Mutations in a nanobody designed against a Sphingobium peroxiredoxin

The target is a thioredoxin-dependent peroxiredoxin from Sphingobium.

Target sequence: MAESLRGLLGELHEERLRTWPPEDLELNIRQRRELVEAFDPSKIKSVGEQLDNFEFVDVKGGRFTLDDVAKGGAAVLIVFRWATCPSCNVALPYYQRNLWPQLREMGVPLVAISQQVPEKLIEIQTSHGLEFTVASDPGNRFSNDLGITFSSNKDVHTWLAVKEFDLPGILGSNSTDLPQTTALVIDQARTIRFIDVQPDWLIRTEAEPIVDSVKALIAGVLA

Starting nanobody, numbered sequentially along the chain: QVKLEESGGGLVQAGGSLRLSCAASERTARLITMAWFRQAPGAEREFVAVIRGIGGSTYYADSVKGRFTISRDNAKVTVYLQMNNLKREDTAVYFCAVTYAFSSSEDEEGYDYWGQGTQVTVSS

Computed backbone of the complex, before any changes:
């Protein structure tokens, strides 16, 4: 039986139901609910829109652009939160097992993108032995243009300080803007062919819809 | 699990030329960045040259710039190192290395898969 990302993140949530202090759990659930309730799809770039040629910083060093990634006809981009995020540490290994092998077979690059500075971000790649590219989106430039960022509220910042959770230090940024987790397929012209934005960070895009979109794009190019 | 097979090493006179090859088991050349490193007896392994999977751009260590050329056959997923005007200090075991990253790292840690190496010996 193929595993599902929803199932894996569901297991993470179930563990928190059993083990977290009620205060922490209530805040987590409320934040995710508020993001879902506030989600406005009209702010997100749509299938058919062309992206600018944004530049990213590879955690292993060097810079590259969307044109570099999409040169062969298609590319898959996964926007995630940061290297120590528990749900990201579930999702990226899931993509290593269930997404990357299929993309590799089709010759399609996979890039996981976070606002976190490269020197901290590399830890998620090394800790899980991720073969696909992990890269930094400096200043959230790409995520902001895509329309997927949200501003954390003051109550969350206060709670993080009480819990001694230094999000600005973790990210390497003082910005209060965070990206919503997103799966994206672009073609050679940087045109969006698939986009799925998940405002609840415990719900993320399954591998199968991404693979299906890539296959459809490649079939259209070859036909 | 990219497998790498280097070939083309051997004994050559100073001032001569040699061409190294490294075939990768990966099916799509543009997914991988391919590099050459070398290790002289008693020394640490050092960067020689890299060709990026995306764009095919190249970068060289200063010690070999102008004498060595890295190139790639995309259909065979094979990287080459053309070494001209060889000097005694070029004597080393040459290693092919690859990564799925789009980086052109000069550090060994930037590469995930390594060949067994091929010996190049430059005689006076």
């Amino acid at each position: 039986m193929a595993e599902s990302l929803r199932g894996l993140l569901g297991e993470l949530h179930e563990e928190r139901l059993r083990t977290w202090p009620p205060e922490d759990l209530e805040l987590n659930i409320r934040q995710r609910r508020e993001l879902v309730e506030a989600f406005d799809p009209s702010k997100i770039k749509s299938v058919g829109e062309q992206l600018d040629n944004f530049e990213f910083v590879d955690v292993k060093g060097g810079r590259f652009t969307l044109d570099d990634v999409a040169k062969g006809g298609a590319a898959v981009l996964i926007v995630f939160r940061w290297a120590t995020c528990p749900s990201c540490n579930v999702a990226l290994p899931y993509y290593q097992r269930n997404l990357w092998p299929q993309l590799r077979e089709m010759g399609v690059p996979l890039v996981a993108i976070s606002q976190q500075v490269p020197e901290k971000l590399i830890e998620i790649q090394t800790s899980h032995g991720l073969e696909f590219t992990v890269a930094s989106d400096p200043g959230n430039r790409f995520s902001n243009d895509l329309g997927i960022t949200f501003s954390s509220n003051k109550d969350v910042h206060t709670w993080l300080a009480v819990k001694e959770f230094d999000l600005p230090g973790i990210l390497g940024s003082n910005s209060t803007d965070l990206p919503q987790t997103t799966a994206l397929v672009i073609d050679q012209a940087r045109t969006i062919r698939f986009i799925d934005v998940q405002p609840d960070w415990l719900i993320r895009t399954e591998a199968e819809p991404i693979v299906d979109s890539v296959k459809a794009l490649i079939a259209g190019v070859l036909a | 699990q990219v497998k790498l097979e280097e070939s083309g090493g051997g004994l050559v006179q100073a001032g001569g030329s040699l061409r190294l090859s490294c075939a990768a088991s990966e099916r799509t050349a543009r997914l991988i960045t391919m590099a050459w490193f070398r290790q002289a007896p008693g020394a640490e392994r050092e960067f020689v040259a890299v060709i990026r999977g995306i764009g095919g751009s190249t970068y060289y260590a200063d010690s070999v710039k102008g004498r060595f050329t890295i190139s790639r056959d995309n259909a065979k997923v094979t990287v080459y190192l053309q070494m001209n005007n060889l000097k005694r200090e070029d004597t080393a075991v040459y290693f092919c290395a690859v990564t799925y990253a789009f980086s052109s790292s000069e550090d060994e840690e930037g590469y995930d898969y390594w060949g067994q190496g091929t010996q190049v010996t430059v005689s006076s």

All structures, and all gains or losses in binding, are computed rather than measured.

The first mutant carries A101S in CDR3, where the binder's Ala101 rests against target Lys60. For this variant, the predicted affinity improves. The new serine forms a hydrogen bond with target Asp58, probably because it adds a hydroxyl near the carboxylate with little extra bulk. This mutant becomes the reference.

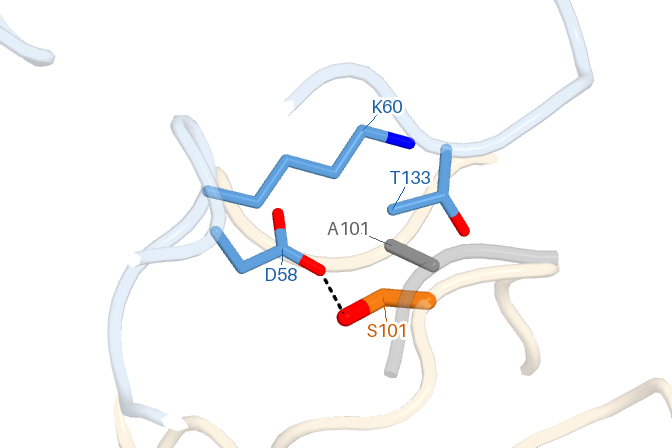
A101S near target Asp58, Lys60 and Thr133, with the old side chain gray, the new one orange and target residues blue. Throughout, dashed lines are the polar contacts of just the one model drawn; the text goes by what most predictions agree on, which may be fewer bonds.

I54M and D112H are introduced together. Binder Ile54, in CDR2, lies against target Asp68, and Asp112, in CDR3, forms a salt bridge with target Lys60. The mutant is predicted to engage the target far less strongly than the reference. No reliable bound structure emerges. Losing the charge opposite Lys60 is a plausible cause, but the two mutations cannot be separated, and neither is kept.

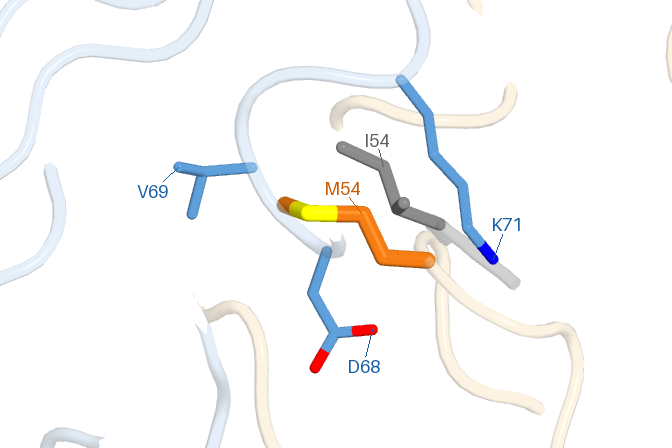
I54M with target Asp68, Val69 and Lys71.

S103G removes a CDR3 side chain from a residue that hydrogen-bonds to the backbone of target Gly61 and touches Gly62. The prediction is an improvement on the reference. The Gly103 backbone now bonds to target Asp58, binder Ser104 gains a backbone-to-backbone bond with Gly61, and binder Phe102 reaches target Val111. Glycine's small size and flexibility may let the loop settle closer to the target strand. S103G joins the reference.

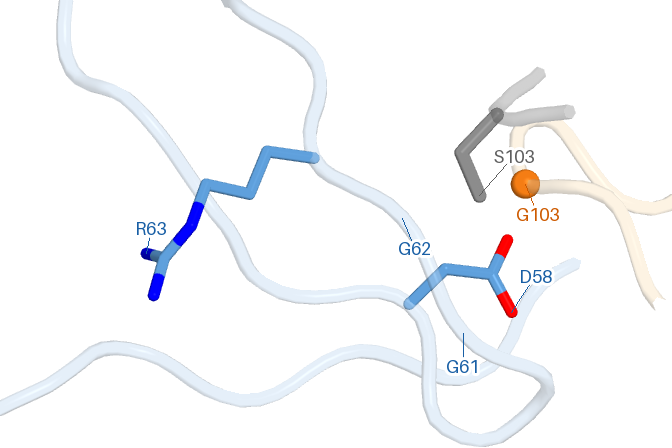
S103G with target Asp58, Gly61, Gly62 and Arg63.

D112E lengthens the binder's acidic partner for target Lys60 by one methylene. Predicted affinity after this mutation is reduced. The salt bridge persists, so the contacts do not explain the loss, although a longer side chain may cost more to hold in place. Asp112 is retained.

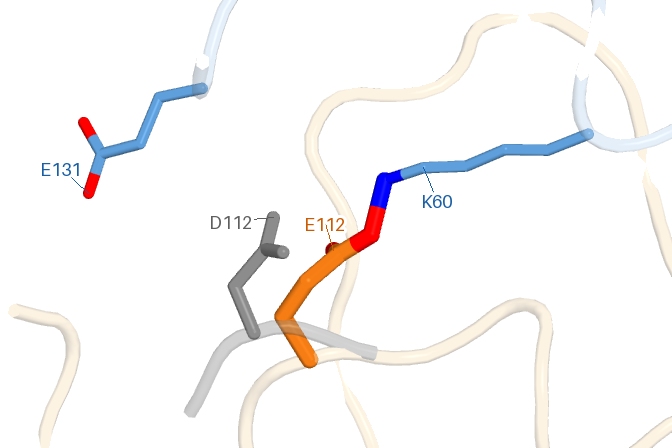
D112E with target Lys60 and Glu131.

F102I and G110A both fall in CDR3. Binder Phe102 sits against target Phe64, Val69, Pro109, Val111 and Thr133, with a backbone bond to Asp58, while the Gly110 backbone bonds to target Lys60. For the double mutant, the computed affinity rises. Ile102 gives up Pro109 and Val111 but adds a backbone bond to Thr133. Ala110 keeps its bond and also leans on Lys60, while binder Ser101 loses its bond to Asp58. Better backbone alignment may be responsible, though this comparison cannot apportion credit. Both mutations enter the reference.

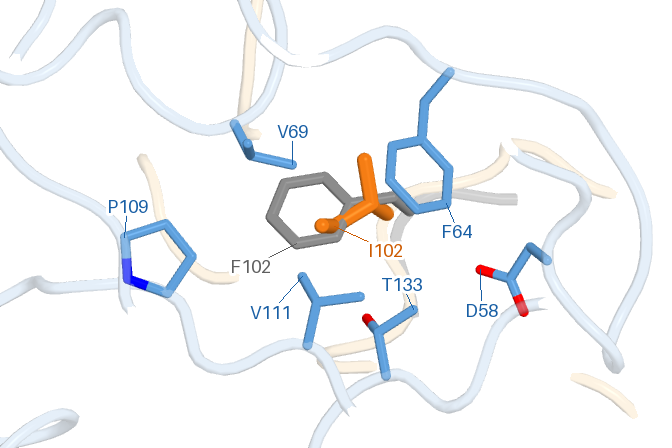
F102I with target Asp58, Phe64, Val69, Pro109, Val111 and Thr133.

S57D places a negative charge at a CDR2 position with no lasting target contact. The variant is expected to bind about as strongly as the reference. Asp57 likewise finds no partner, which may explain the tolerance. Elsewhere, binder Ile54 gains contact with target Lys71, and binder Arg27 loses a salt bridge with target Glu105. The mutation is not kept.

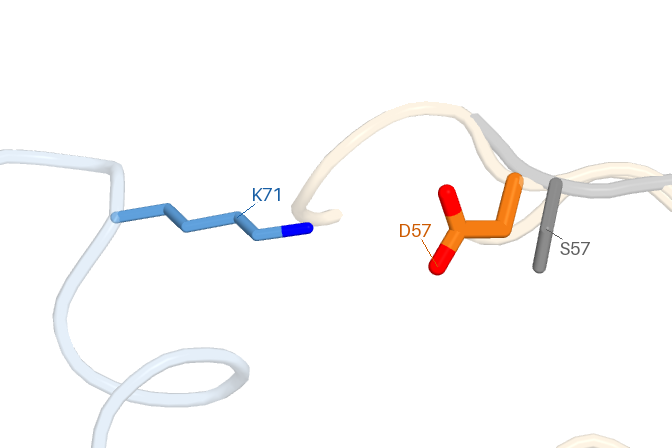
S57D with target Lys71.

I102Y puts a phenol ring where the binder's isoleucine touches target Phe64, Val69 and Thr133 and makes backbone bonds to Asp58 and Thr133. The prediction is a large regression from the reference. Tyrosine reaches target Pro109, but the backbone bond to Thr133 disappears, as does that between binder Ala110 and target Lys60. The ring may displace the loop, and its hydroxyl probably suits this largely nonpolar patch poorly. Ile102 stays.

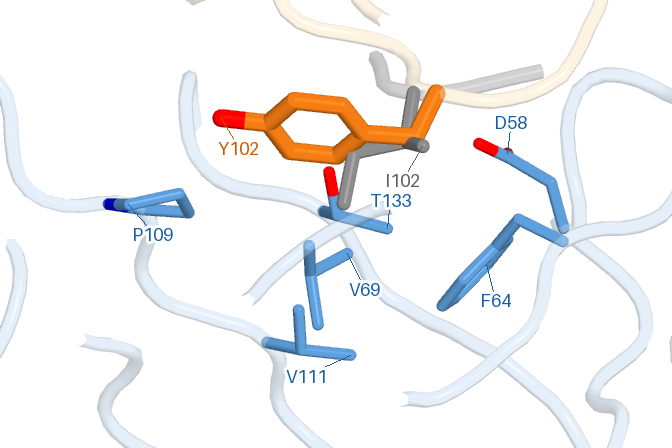
I102Y with target Asp58, Phe64, Val69, Pro109, Val111 and Thr133.

M34T in CDR1 and E106V in CDR3 alter two binder residues that have no persistent contact with the target. Predicted affinity is essentially unchanged. Neither replacement makes a stable contact. Binder Thr28 gains a bond to the target Arg104 backbone and binder Ser105 meets target Gly61, while binder Ile54 leaves target Asp68 and binder Ala110 loses its bond to target Lys60. These shifts may offset one another, and neither mutation is adopted.

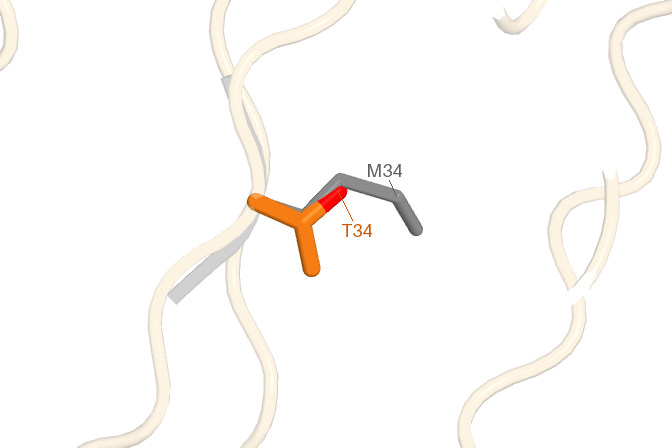
M34T, with no target residue near enough to be drawn.

S101F and G103I enlarge both neighbors of binder Ile102. Ser101 touches target Lys60, and the Gly103 backbone bonds to target Asp58. For this variant, the predicted affinity declines sharply. The complex cannot be modelled with confidence. Crowding against the target strand is a reasonable explanation, though either mutation could be responsible. Both are discarded.

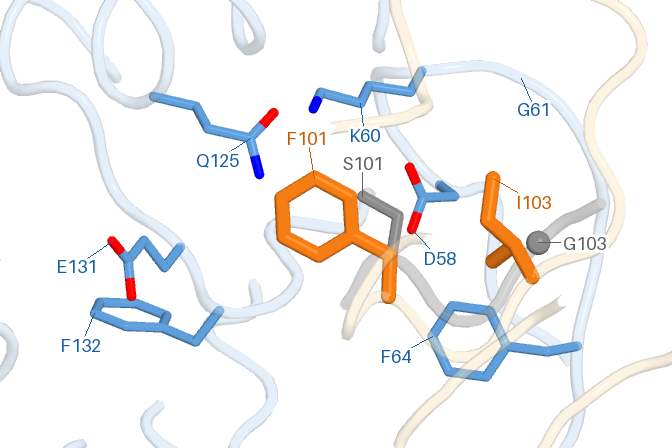
S101F and G103I among target residues including Asp58, Lys60, Gly61 and Phe64.

I102F restores the original phenylalanine while keeping Ala110. It replaces the isoleucine that contacts target Phe64, Val69 and Thr133 and bonds through its backbone to Asp58 and Thr133. The mutant is predicted to engage the target less strongly than the reference. Like tyrosine, phenylalanine gains target Pro109 but loses the backbone bond to Thr133. This isolates a benefit of isoleucine, whose compact shape may let the main chain make both bonds. Ile102 is retained.

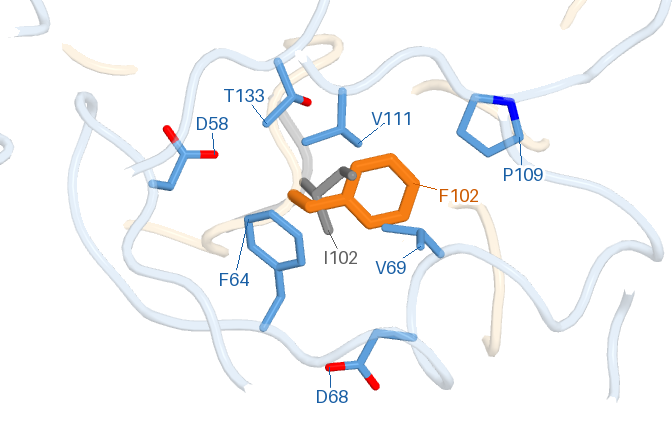
I102F with target residues including Asp58, Phe64, Val69, Pro109 and Thr133.

L31T and G55R are combined. Binder Leu31, in CDR1, covers target Arg104, Gly107, Val108 and Pro109, whereas Gly55, in CDR2, has no regular partner. The computed outcome is a regression from the reference. Thr31 no longer reaches Arg104, while Arg55 lies against target Asp68 and forms a salt bridge with it. Reduced nonpolar coverage or the loss of a flexible glycine may outweigh the new ion pair. Neither mutation is carried forward.

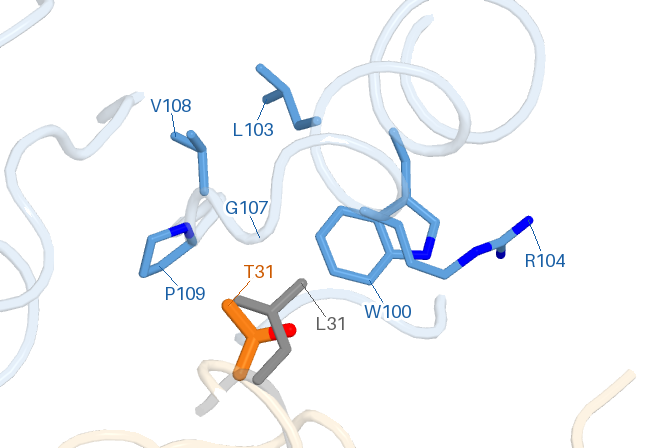
L31T with target residues including Arg104, Gly107, Val108 and Pro109.

R30Q removes the charge from a CDR1 residue that touches target Gly72 and Pro109 and bonds to the Gly107 backbone. Expected affinity after the mutation is about the same. Gln30 only grazes Gly107, which suggests that the arginine's contacts bring little net benefit. The reference keeps Arg30.

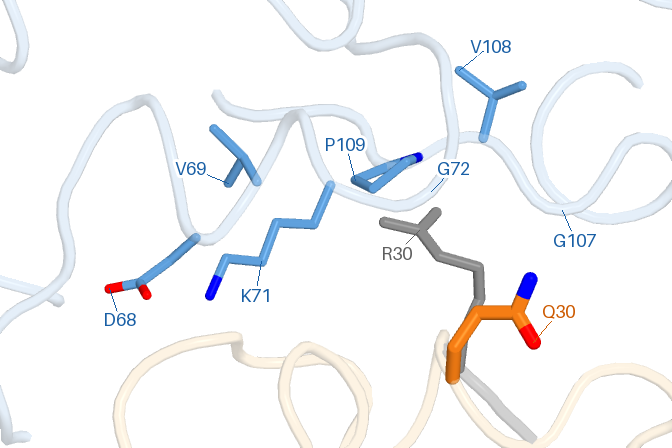
R30Q with target residues including Gly72, Gly107 and Pro109.

T99N changes a CDR3 residue that only brushes target Lys60. For this variant, the predicted affinity holds roughly steady. Asn99 is equally marginal, and binder Ser101 loses its contact with Lys60. Either small polar residue seems acceptable here, and Thr99 remains.

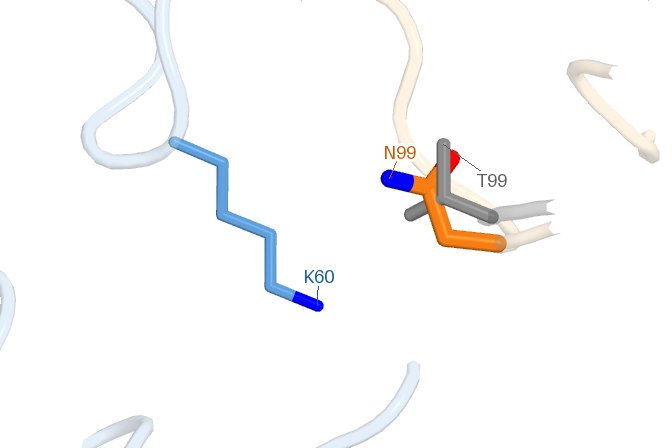
T99N with target Lys60.

I102T keeps the branched shape of binder Ile102 but offers a smaller, polar side chain to its partners, target Phe64, Val69 and Thr133. The variant is predicted to bind much less strongly than the reference. Thr102 preserves both backbone bonds, and it and binder Ser101 each gain a hydrogen bond to target Asp58. However, contact with Val69 is lost, along with the backbone bond from binder Tyr100 to Thr133. Extra hydrogen bonds apparently cannot replace nonpolar filling of this site. Ile102 stays.

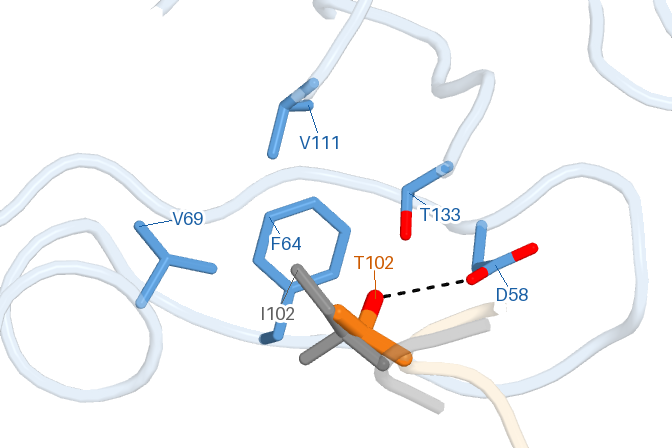
I102T with target Asp58, Phe64, Val69, Val111 and Thr133.

G103P and A110K alter two CDR3 residues that bond through their backbones, Gly103 to target Asp58 and Ala110 to target Lys60, which it also touches. The prediction is a severe regression from the reference. No dependable binding arrangement is found. Proline is rigid and lacks an amide hydrogen, and the new lysine could repel Lys60, so either might be the cause. Neither is kept.

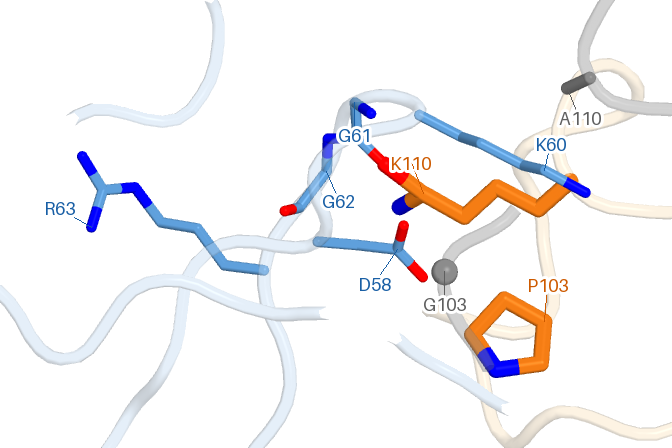
G103P and A110K with target Asp58, Lys60, Gly61, Gly62 and Arg63.

The best design overall carries A101S, F102I, S103G and G110A. It is predicted to bind far better than the starting nanobody, with moderate confidence in the modelled interface.

Final sequence: QVKLEESGGGLVQAGGSLRLSCAASERTARLITMAWFRQAPGAEREFVAVIRGIGGSTYYADSVKGRFTISRDNAKVTVYLQMNNLKREDTAVYFCAVTYSIGSSEDEEAYDYWGQGTQVTVSS

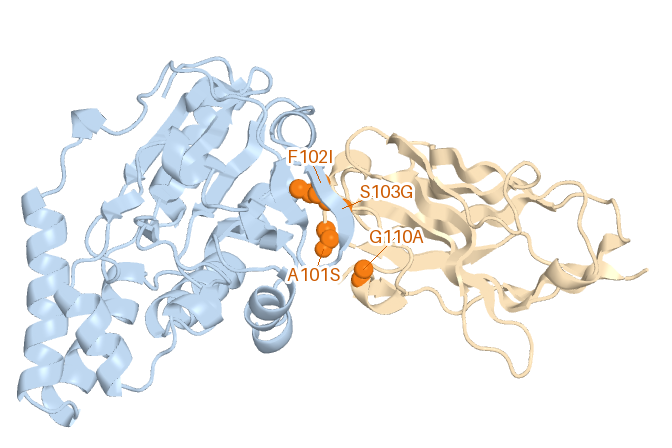
The final complex, with the target pale blue, the binder pale orange and side chains that differ from the start as orange spheres.

The predictions favor a CDR3 that lies close to the target's strands and hydrogen-bonds through its backbone to Asp58, Lys60 and Thr133. Binder position 102 does best with a compact hydrophobic side chain against target Phe64 and Val69, with isoleucine ahead of phenylalanine and well ahead of tyrosine or threonine. Small residues suit its surroundings: serine at 101, glycine at 103 and alanine at 110, the last never tested alone. Aspartate is preferred to glutamate at 112, opposite target Lys60.

Binder Tyr100 against target Trp100, Arg104 and Glu131, binder Tyr113 against Glu131, and binder Leu31 against target Arg104 and the Gly107 to Pro109 loop also carry the modelled interface, although none was varied alone. Binder positions 30, 34, 57, 99 and 106 tolerate the substitutions tried. The predictions argue against aromatic or polar residues at 102 and, less certainly because these mutations came in pairs, against bulk at 101 or 103, proline at 103, lysine at 110 and loss of the negative charge at 112.